The site on this minor tail protein posed a mixed chemical problem: aromatic and aliphatic side chains lay among acidic and basic ones, largely on loops and helices, so a binder had to cover nonpolar surface while accommodating nearby charges. The binder was a nanobody, numbered here sequentially rather than by an antibody convention.

Target sequence: MSTAMAPATVGSILTTVEDLDALPVGTIVLGDPEGTHSYEDNRQLALQKRSDGDSPAYWFPSWDTDIFNAIASDEAVERFHLGPFQVLWLPPAG

Starting nanobody: QVQLQESGGGLVQPGGSLRLSCAASGTDHEILSMGWYRQAPGKERELVASINFRGNTKYAESVEGRFTISRDNVKNTLYLQMNSLKPEDTAMYYCRDDLFGSWGQGTQVTVSS

A model of the two together, with the target as the first chain:
């Protein structure tokens, strides 16, 4: 059985650290797109993958470009359970 | 649903100290980033201090060196140690989950000679 991953497209639902790590820098995702967590507050957090070129890429909340609130893929998936993630936008190739 | 409850406010003379606490409950997840905000009468609510999951902190210029934010991740509790209090620090103080926007009810701090 092939394990090769097709590239994610806009609308793809992703759930794993590996899926998030494979996305290009610049990608925008929406966490908990169906709003299924038990909280009354909206936990649908839009995140953009960013890198300065010399450090690992992080996911930044749409309202903040400061690394202070930036989230690694494993933190987003495994620590804070922000998933699943829907791809909202992919950067252009090249 | 995250619920935030502040305590520790009160009346204190200039130069005095207070320690505020904010207990967080009602969530299955650790809160990524938390902050203390304050609002004096007739003014906009302003950030006082923030702390993220990694322990990094930020402070408003007006409180830097006098206030210290900290958290206890085991108890899900946020603290603000306020030293060298000035009348200008008089305000209602709120804790907040900075990523998702949940607010506490507030605790009053009054610094008066």
């Amino acid at each position: 059985m092939s394990t090769a991953m097709a590239p994610a497209t806009v609308g793809s639902i992703l759930t794993t650290v590996e899926d998030l790590d494979a996305l290009p820098v610049g990608t925008i995702v929406l966490g908990d797109p169906e709003g299924t967590h038990s909280y009354e507050d909206n936990r649908q957090l839009a995140l953009q993958k960013r890198s300065d070129g010399d450090s690992p890429a992080y996911w930044f909340p749409s309202w903040d470009t400061d690394i202070f609130n930036a989230i690694a893929s494993d933190e987003a998936v495994e620590r804070f359970h922000l998933g699943p993630f829907q791809v909202l936008w992919l950067p252009p190739a090249g | 649903q995250v619920q935030l409850q502040e305590s520790g406010g009160g009346l204190v003379q200039p130069g005095g100290s207070l320690r505020l606490s904010c207990a967080a409950s009602g969530t299955d997840h650790e809160i990524l980033s938390m902050g203390w905000y304050r609002q004096a009468p007739g003014k906009e609510r302003e950030l006082v201090a923030s702390i993220n999951f990694r322990g990094n902190t930020k402070y408003a210029e007006s409180v830097e060196g006098r206030f210290t934010i900290s958290r206890d991740n085991v108890k899900n509790t946020l603290y603000l140690q306020m030293n060298s209090l000035k009348p200008e620090d008089t305000a209602m103080y709120y804790c907040r989950d900075d990523l998702f926007g949940s607010w506490g009810q507030g605790t009053q701090v009054t610094v008066s000679s």

All structures and outcomes were computational predictions, and none was tested experimentally. Each trial mutated the best design so far, called the parent, and was compared with it. Mutated residues always belong to the binder, and their contact partners to the target.

## Trial 1

Asn56→Asp/Thr57→Ile altered CDR2, where Asn56 rested against target Phe68 and Thr57 only grazed it. The variant was inferior by the score. It could not be placed reliably on the target, perhaps because a carboxylate is poorly suited to covering an aromatic ring.

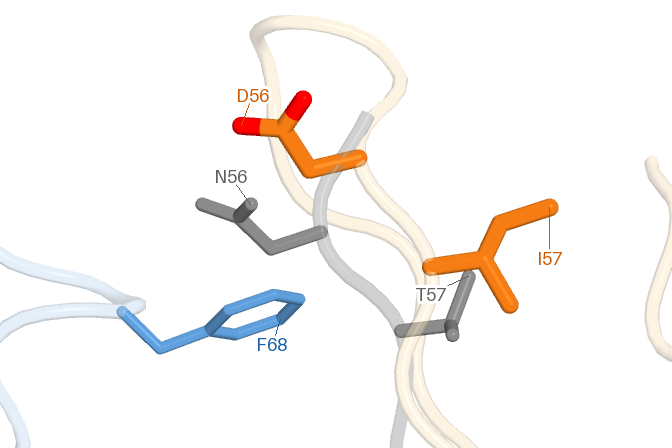
Asn56→Asp/Thr57→Ile beside target Phe68, with old side chains gray, new ones orange and target residues blue. These views use one predicted model apiece and draw its polar contacts as dashes; the text follows the consensus of the predictions, so the two can differ.

## Trial 2

Ser33→Trp/Ser50→Asp replaced two small residues: Ser33 in CDR1 hydrogen-bonded to target Asn69, and Ser50 in CDR2 lay against Phe68. By the score, the pair was inferior. No dependable binding mode emerged. Crowding by the indole, a lost hydrogen bond or charge beside Phe68 could each have contributed.

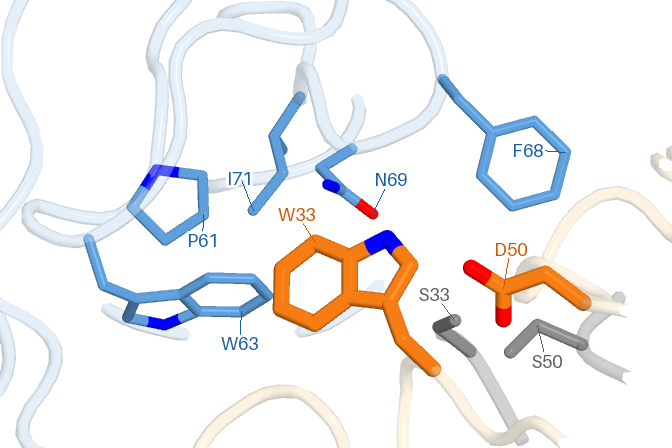
Ser33→Trp/Ser50→Asp near target Trp63, Phe68 and Asn69.

## Trial 3

Arg54→Val changed a CDR2 residue that formed a salt bridge with target Glu75 and a hydrogen bond to the Ala70 backbone. This design was far inferior by the score, and its position on the target was uncertain. Valine's short, nonpolar side chain can make neither interaction, which probably explained the drop.

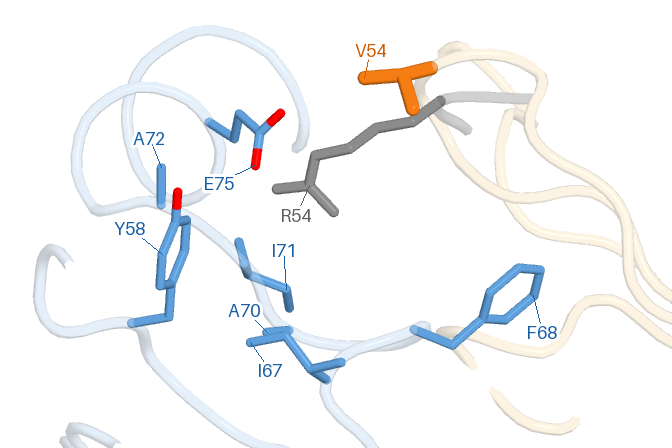
Arg54→Val near target Ala70 and Glu75.

## Trial 4

Arg54→Phe put an aromatic ring in place of the same link to Ala70 and Glu75. It proved inferior by the score and gave no convincing complex. Together, the two substitutions suggested that bulk could not replace arginine's charge and hydrogen-bond donors.

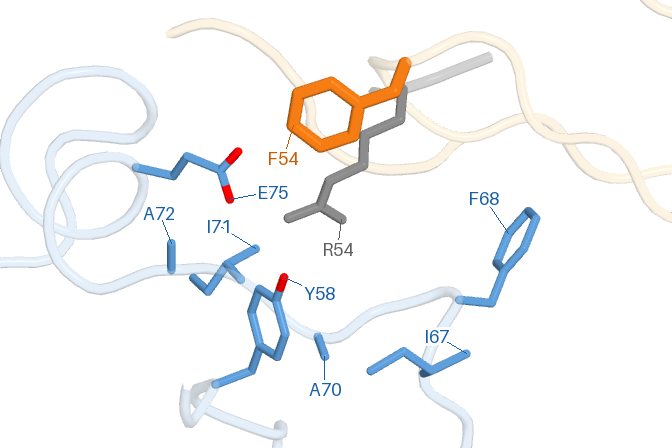
Arg54→Phe near target Ala70 and Glu75.

## Trial 5

In Leu32→Ser/Phe100→Tyr, the CDR1 leucine had contacted target Ile71 and Phe80, and the CDR3 phenylalanine Arg43 and Leu45. The result was inferior by the score, with no trustworthy placement. Both mutations added polarity at packing positions, a plausible cost that could not be divided between them.

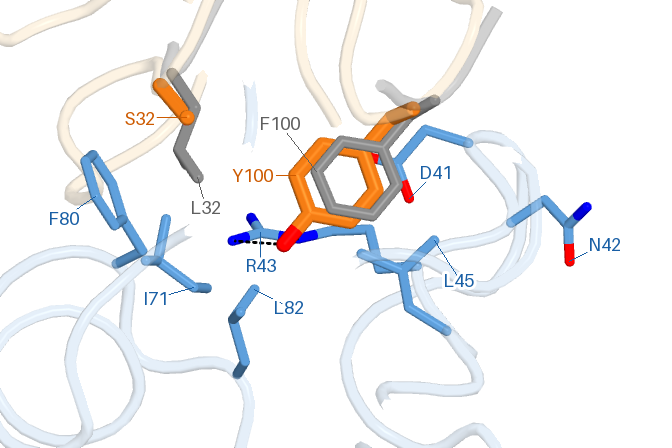
Leu32→Ser/Phe100→Tyr with target Arg43, Leu45, Ile71 and Phe80.

## Trial 6

His29→Glu changed a CDR1 residue that leaned on target His81. The mutant was superior by the score and became the parent. Glu29 still lay against His81, but now also hydrogen-bonded to it and reached Arg43. A flexible acidic side chain probably suited this pairing of a hydrogen-bond donor and a nearby positive charge.

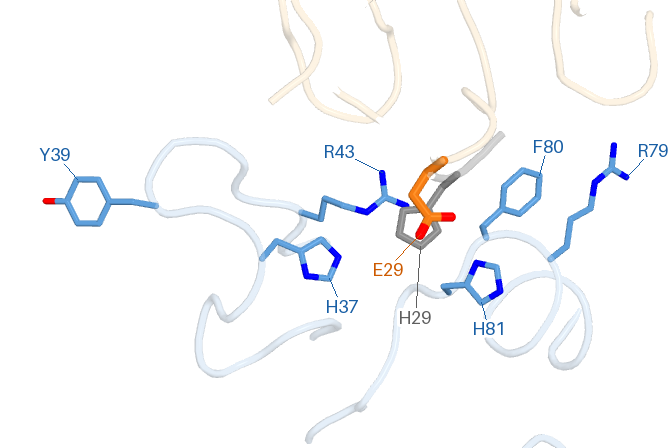
His29→Glu with target Arg43 and His81.

## Trial 7

Ser50→Asn/Leu99→Tyr altered the serine beside target Phe68 and a CDR3 leucine seated against Leu45, Pro61 and Trp63. Superior by the score, this design was carried forward. Asn50 stayed against Phe68, while Tyr99 retained leucine's partners and added Asn69, including a hydrogen bond to its backbone. That longer reach may have helped, although neither mutation was tested alone.

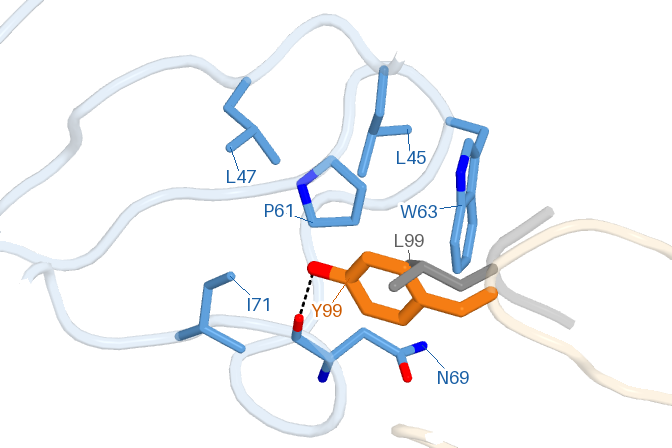
Leu99→Tyr among target Leu45, Pro61, Trp63 and Asn69.

## Trial 8

Glu29→Met/Phe53→Ser replaced the glutamate bonded to target His81 and a CDR2 ring lying across Ile71, Glu75, Arg79 and Phe80. The score marked the variant as far inferior. Met29 touched Arg43, Phe80 and His81 but lacked the hydrogen bond. Ser53 kept Phe80, lost Ile71 and hydrogen-bonded to Glu75 and, through its own backbone, Arg79. Binder Arg54 gained a bond to the Ile67 backbone. These additions apparently could not make up for the missing ring, the missing carboxylate or both.

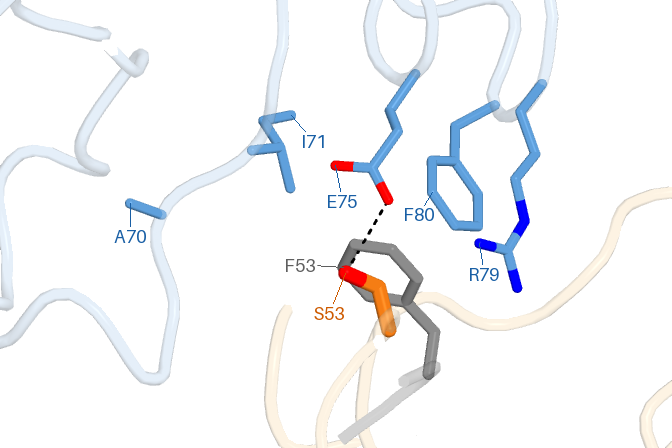
Phe53→Ser with target Ile71, Glu75, Arg79 and Phe80.

## Trial 9

Phe100→Tyr, now alone, added a hydroxyl to a ring that touched target Arg43, Leu45 and Leu82 in this parent. It was inferior by the score. Tyr100 kept Arg43 and Leu45 but lost Leu82, suggesting that a polar tip fitted poorly near the leucines.

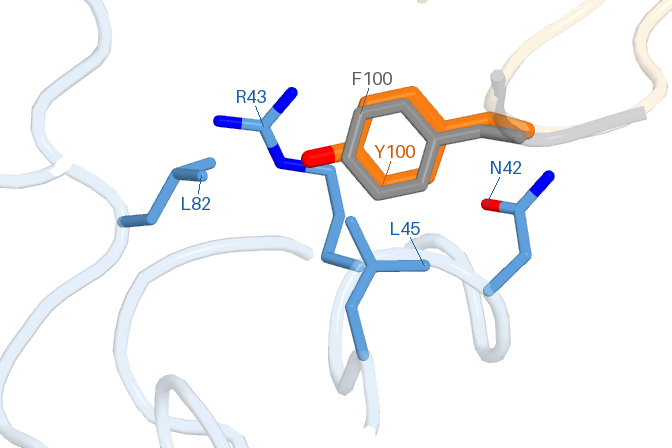
Phe100→Tyr beside target Arg43, Leu45 and Leu82.

## Trial 10

Leu32→Ile/Tyr99→Ile exchanged the leucine on target Ile71 and Phe80 and the tyrosine spanning Leu45, Pro61, Trp63 and Asn69. The combination was superior by the score and replaced the parent. Ile32 kept the same partners, whereas Ile99 gave up Pro61 and the backbone hydrogen bond while still touching Asn69. The contacts did not explain the gain, though the β-branched side chains may have fitted more snugly.

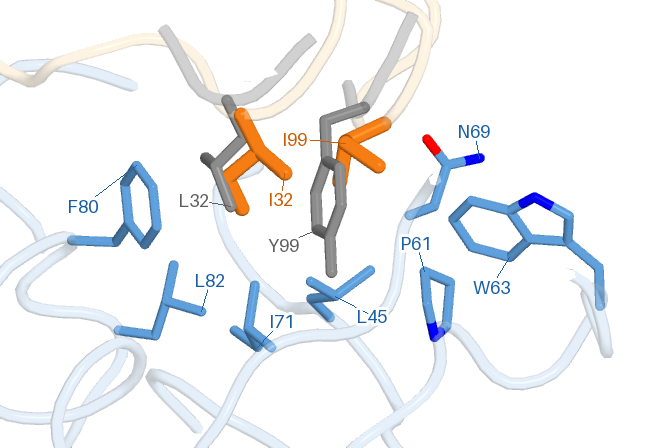
Leu32→Ile/Tyr99→Ile with target Leu45, Trp63, Asn69, Ile71 and Phe80.

## Trial 11

Glu29→Asp/Asp98→Lys shortened one acid and reversed the charge of another. Glu29 by now contacted target His37, Tyr39, Arg43 and His81, while Asp98 in CDR3 merely brushed Trp63. The design came out inferior by the score. Asp29 retained only His81, hydrogen bond included, and Lys98 remained peripheral. Reduced reach was a likely cause, although the charge reversal could also have mattered.

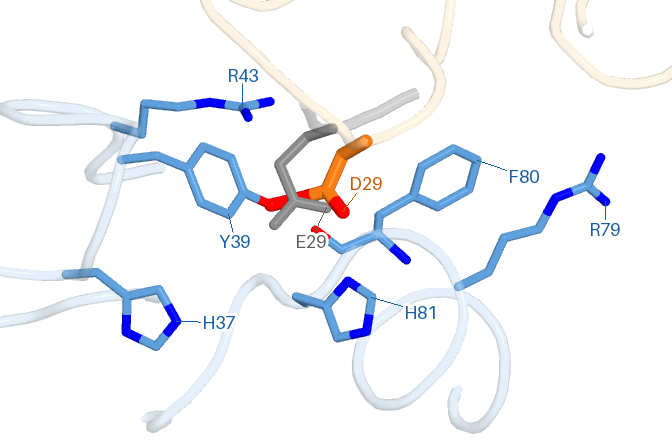
Glu29→Asp with target His37, Tyr39, Arg43 and His81.

## Trial 12

Before Glu30→Pro/Phe53→His, the CDR1 glutamate formed a salt bridge with target Arg79 and touched Phe80, and Phe53 covered Ile71, Glu75, Arg79 and Phe80. By the score, the mutant was inferior. Pro30 kept only Phe80. His53 contacted Ile71 and Phe80 and made hydrogen bonds with Ala70, Glu75 and Arg79. Elsewhere, binder Gln1 and Arg54 gained bonds to Asp41 and Ile67, respectively, but Arg54 lost its Glu75 salt bridge and Ile32 lost Ile71. The broken ion pairs may have outweighed the additions.

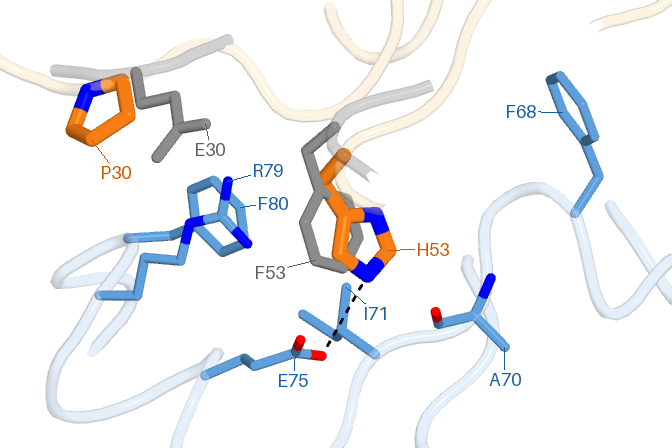
Glu30→Pro/Phe53→His near target Ile71, Glu75, Arg79 and Phe80.

## Trial 13

Asn52→Met/Phe53→Met changed adjacent CDR2 residues. Asn52 lay against target Phe68 and hydrogen-bonded to its backbone, and Phe53 occupied its patch around Ile71 and Phe80. The double methionine was far inferior by the score and had no well-defined binding mode. Flexible thioethers presumably failed to reproduce the amide's bond, the ring's flat surface or both.

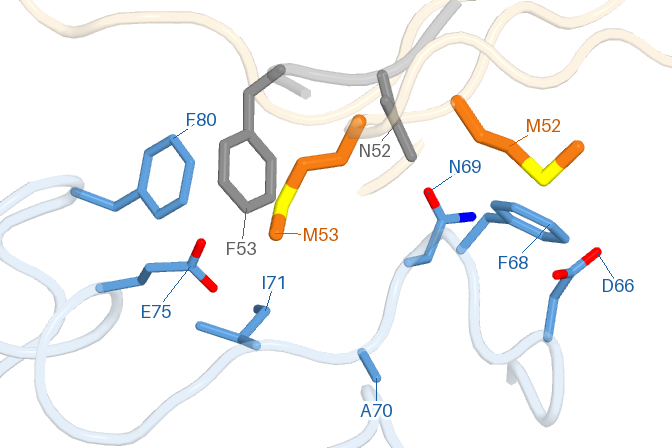
Asn52→Met/Phe53→Met near target Phe68, Ile71 and Phe80.

## Trial 14

Asp28→Tyr/Thr57→Lys involved residues in only glancing contact with target Tyr39 and Phe68, respectively. The variant was comparable by the score, and the parent was retained. Tyr28 found no lasting partner and Lys57 stayed marginal, as expected for positions at the rim.

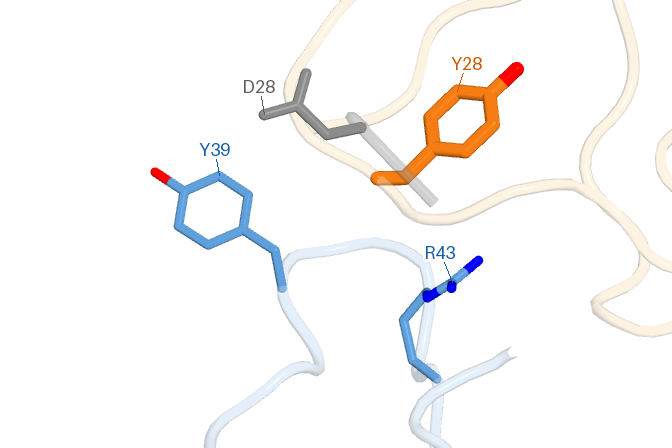
Asp28→Tyr near target Tyr39 and Arg43.

## Trial 15

Ile51→Asp/Phe53→Lys placed charges in CDR2, where Ile51 scarcely met target Phe68 and Phe53 spanned Ile71, Glu75, Arg79 and Phe80. The outcome was far inferior by the score. Yet Lys53 kept most of that packing, formed a salt bridge with Glu75 and hydrogen-bonded with Ala70 and Arg79, while binder Ile32 gained Leu82. Asp51 remained marginal. These contacts did not account for the loss. Position 51 usually faces a nanobody's core, so a charge there may have unsettled the loop.

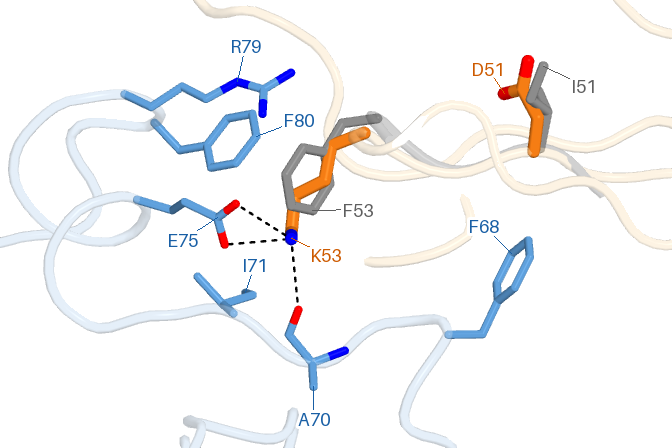
Ile51→Asp/Phe53→Lys with target Phe68, Ala70, Glu75 and Arg79.

## Trial 16

Gly26→Thr/Thr57→Trp enlarged residues that skimmed target Tyr39 and Phe68, respectively. The score was essentially unchanged, so the mutations were not kept. Thr26 made no persistent contact and even Trp57 hardly reached Phe68, suggesting that both pointed away from the interface.

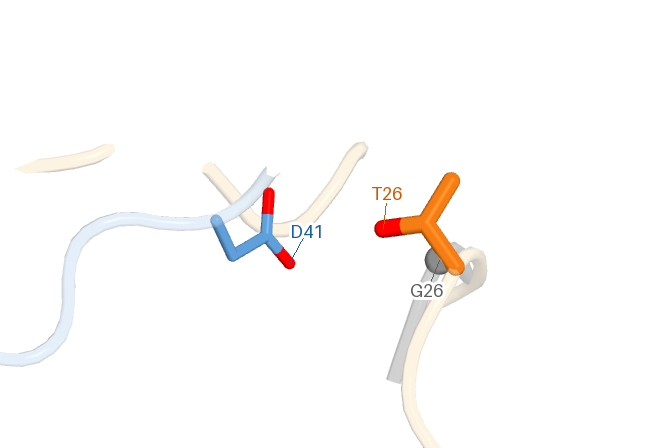
Gly26→Thr near target Asp41.

## Trial 17

Ser33→Ala/Ile51→Pro replaced the serine bonded to target Asn69 and the isoleucine at the fringe of Phe68. This variant was far inferior by the score, and no reliable complex was predicted. Loss of the hydroxyl, distortion of the backbone by proline or both may have been responsible.

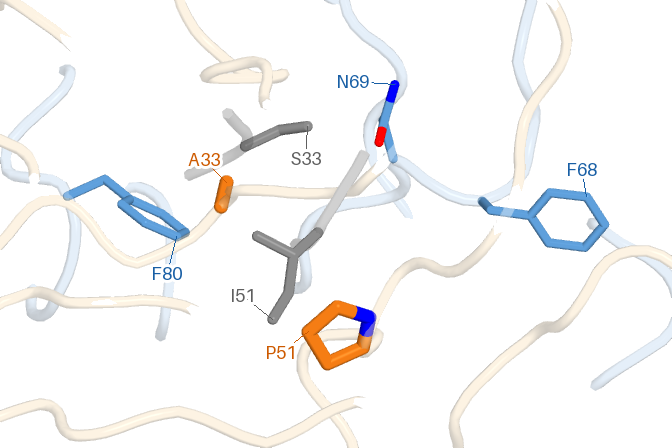
Ser33→Ala/Ile51→Pro near target Phe68, Asn69 and Phe80.

## Final design and site preferences

The best design came from trial 10 and carried His29→Glu/Leu32→Ile/Ser50→Asn/Leu99→Ile. It was far superior to the starting nanobody by the score, and its interface was predicted with confidence.

Final sequence: QVQLQESGGGLVQPGGSLRLSCAASGTDEEIISMGWYRQAPGKERELVANINFRGNTKYAESVEGRFTISRDNVKNTLYLQMNSLKPEDTAMYYCRDDIFGSWGQGTQVTVSS

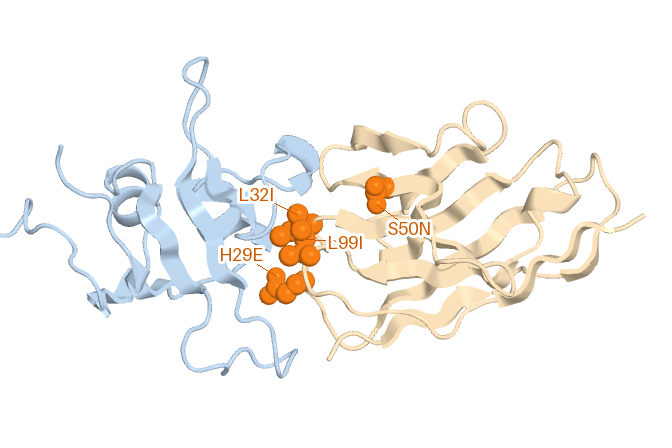
The final complex, with the target pale blue, the binder pale orange and side chains differing from the start shown as orange spheres.

The predictions favored nonpolar packing supported by well-placed charges. Binder Ile32 and Phe53 covered target Ile71 and Phe80, Ile99 met Leu45 and Trp63, and Phe100 lay against Arg43 and Leu45. Long charged side chains linked binder Glu29 to target His81, Glu30 to Arg79, Arg54 to Glu75 and the unvaried Lys58 to Asp66. Small, neutral polar residues at binder positions 33, 50, 52 and 56 lined target Phe68 and Asn69. Single mutations supported Glu29, Arg54 and Phe100, whereas the other tested preferences rested on paired changes.

Binder positions 26, 28 and 57 tolerated larger side chains without benefit. The predictions disfavored nonpolar replacements for Arg54, a hydroxyl on Phe100, and every pair that replaced Phe53, Ser33 or Ile51 or put an acid beside target Phe68. Overall, they favored preserving the packing and existing salt bridges over adding hydrogen bonds at their expense.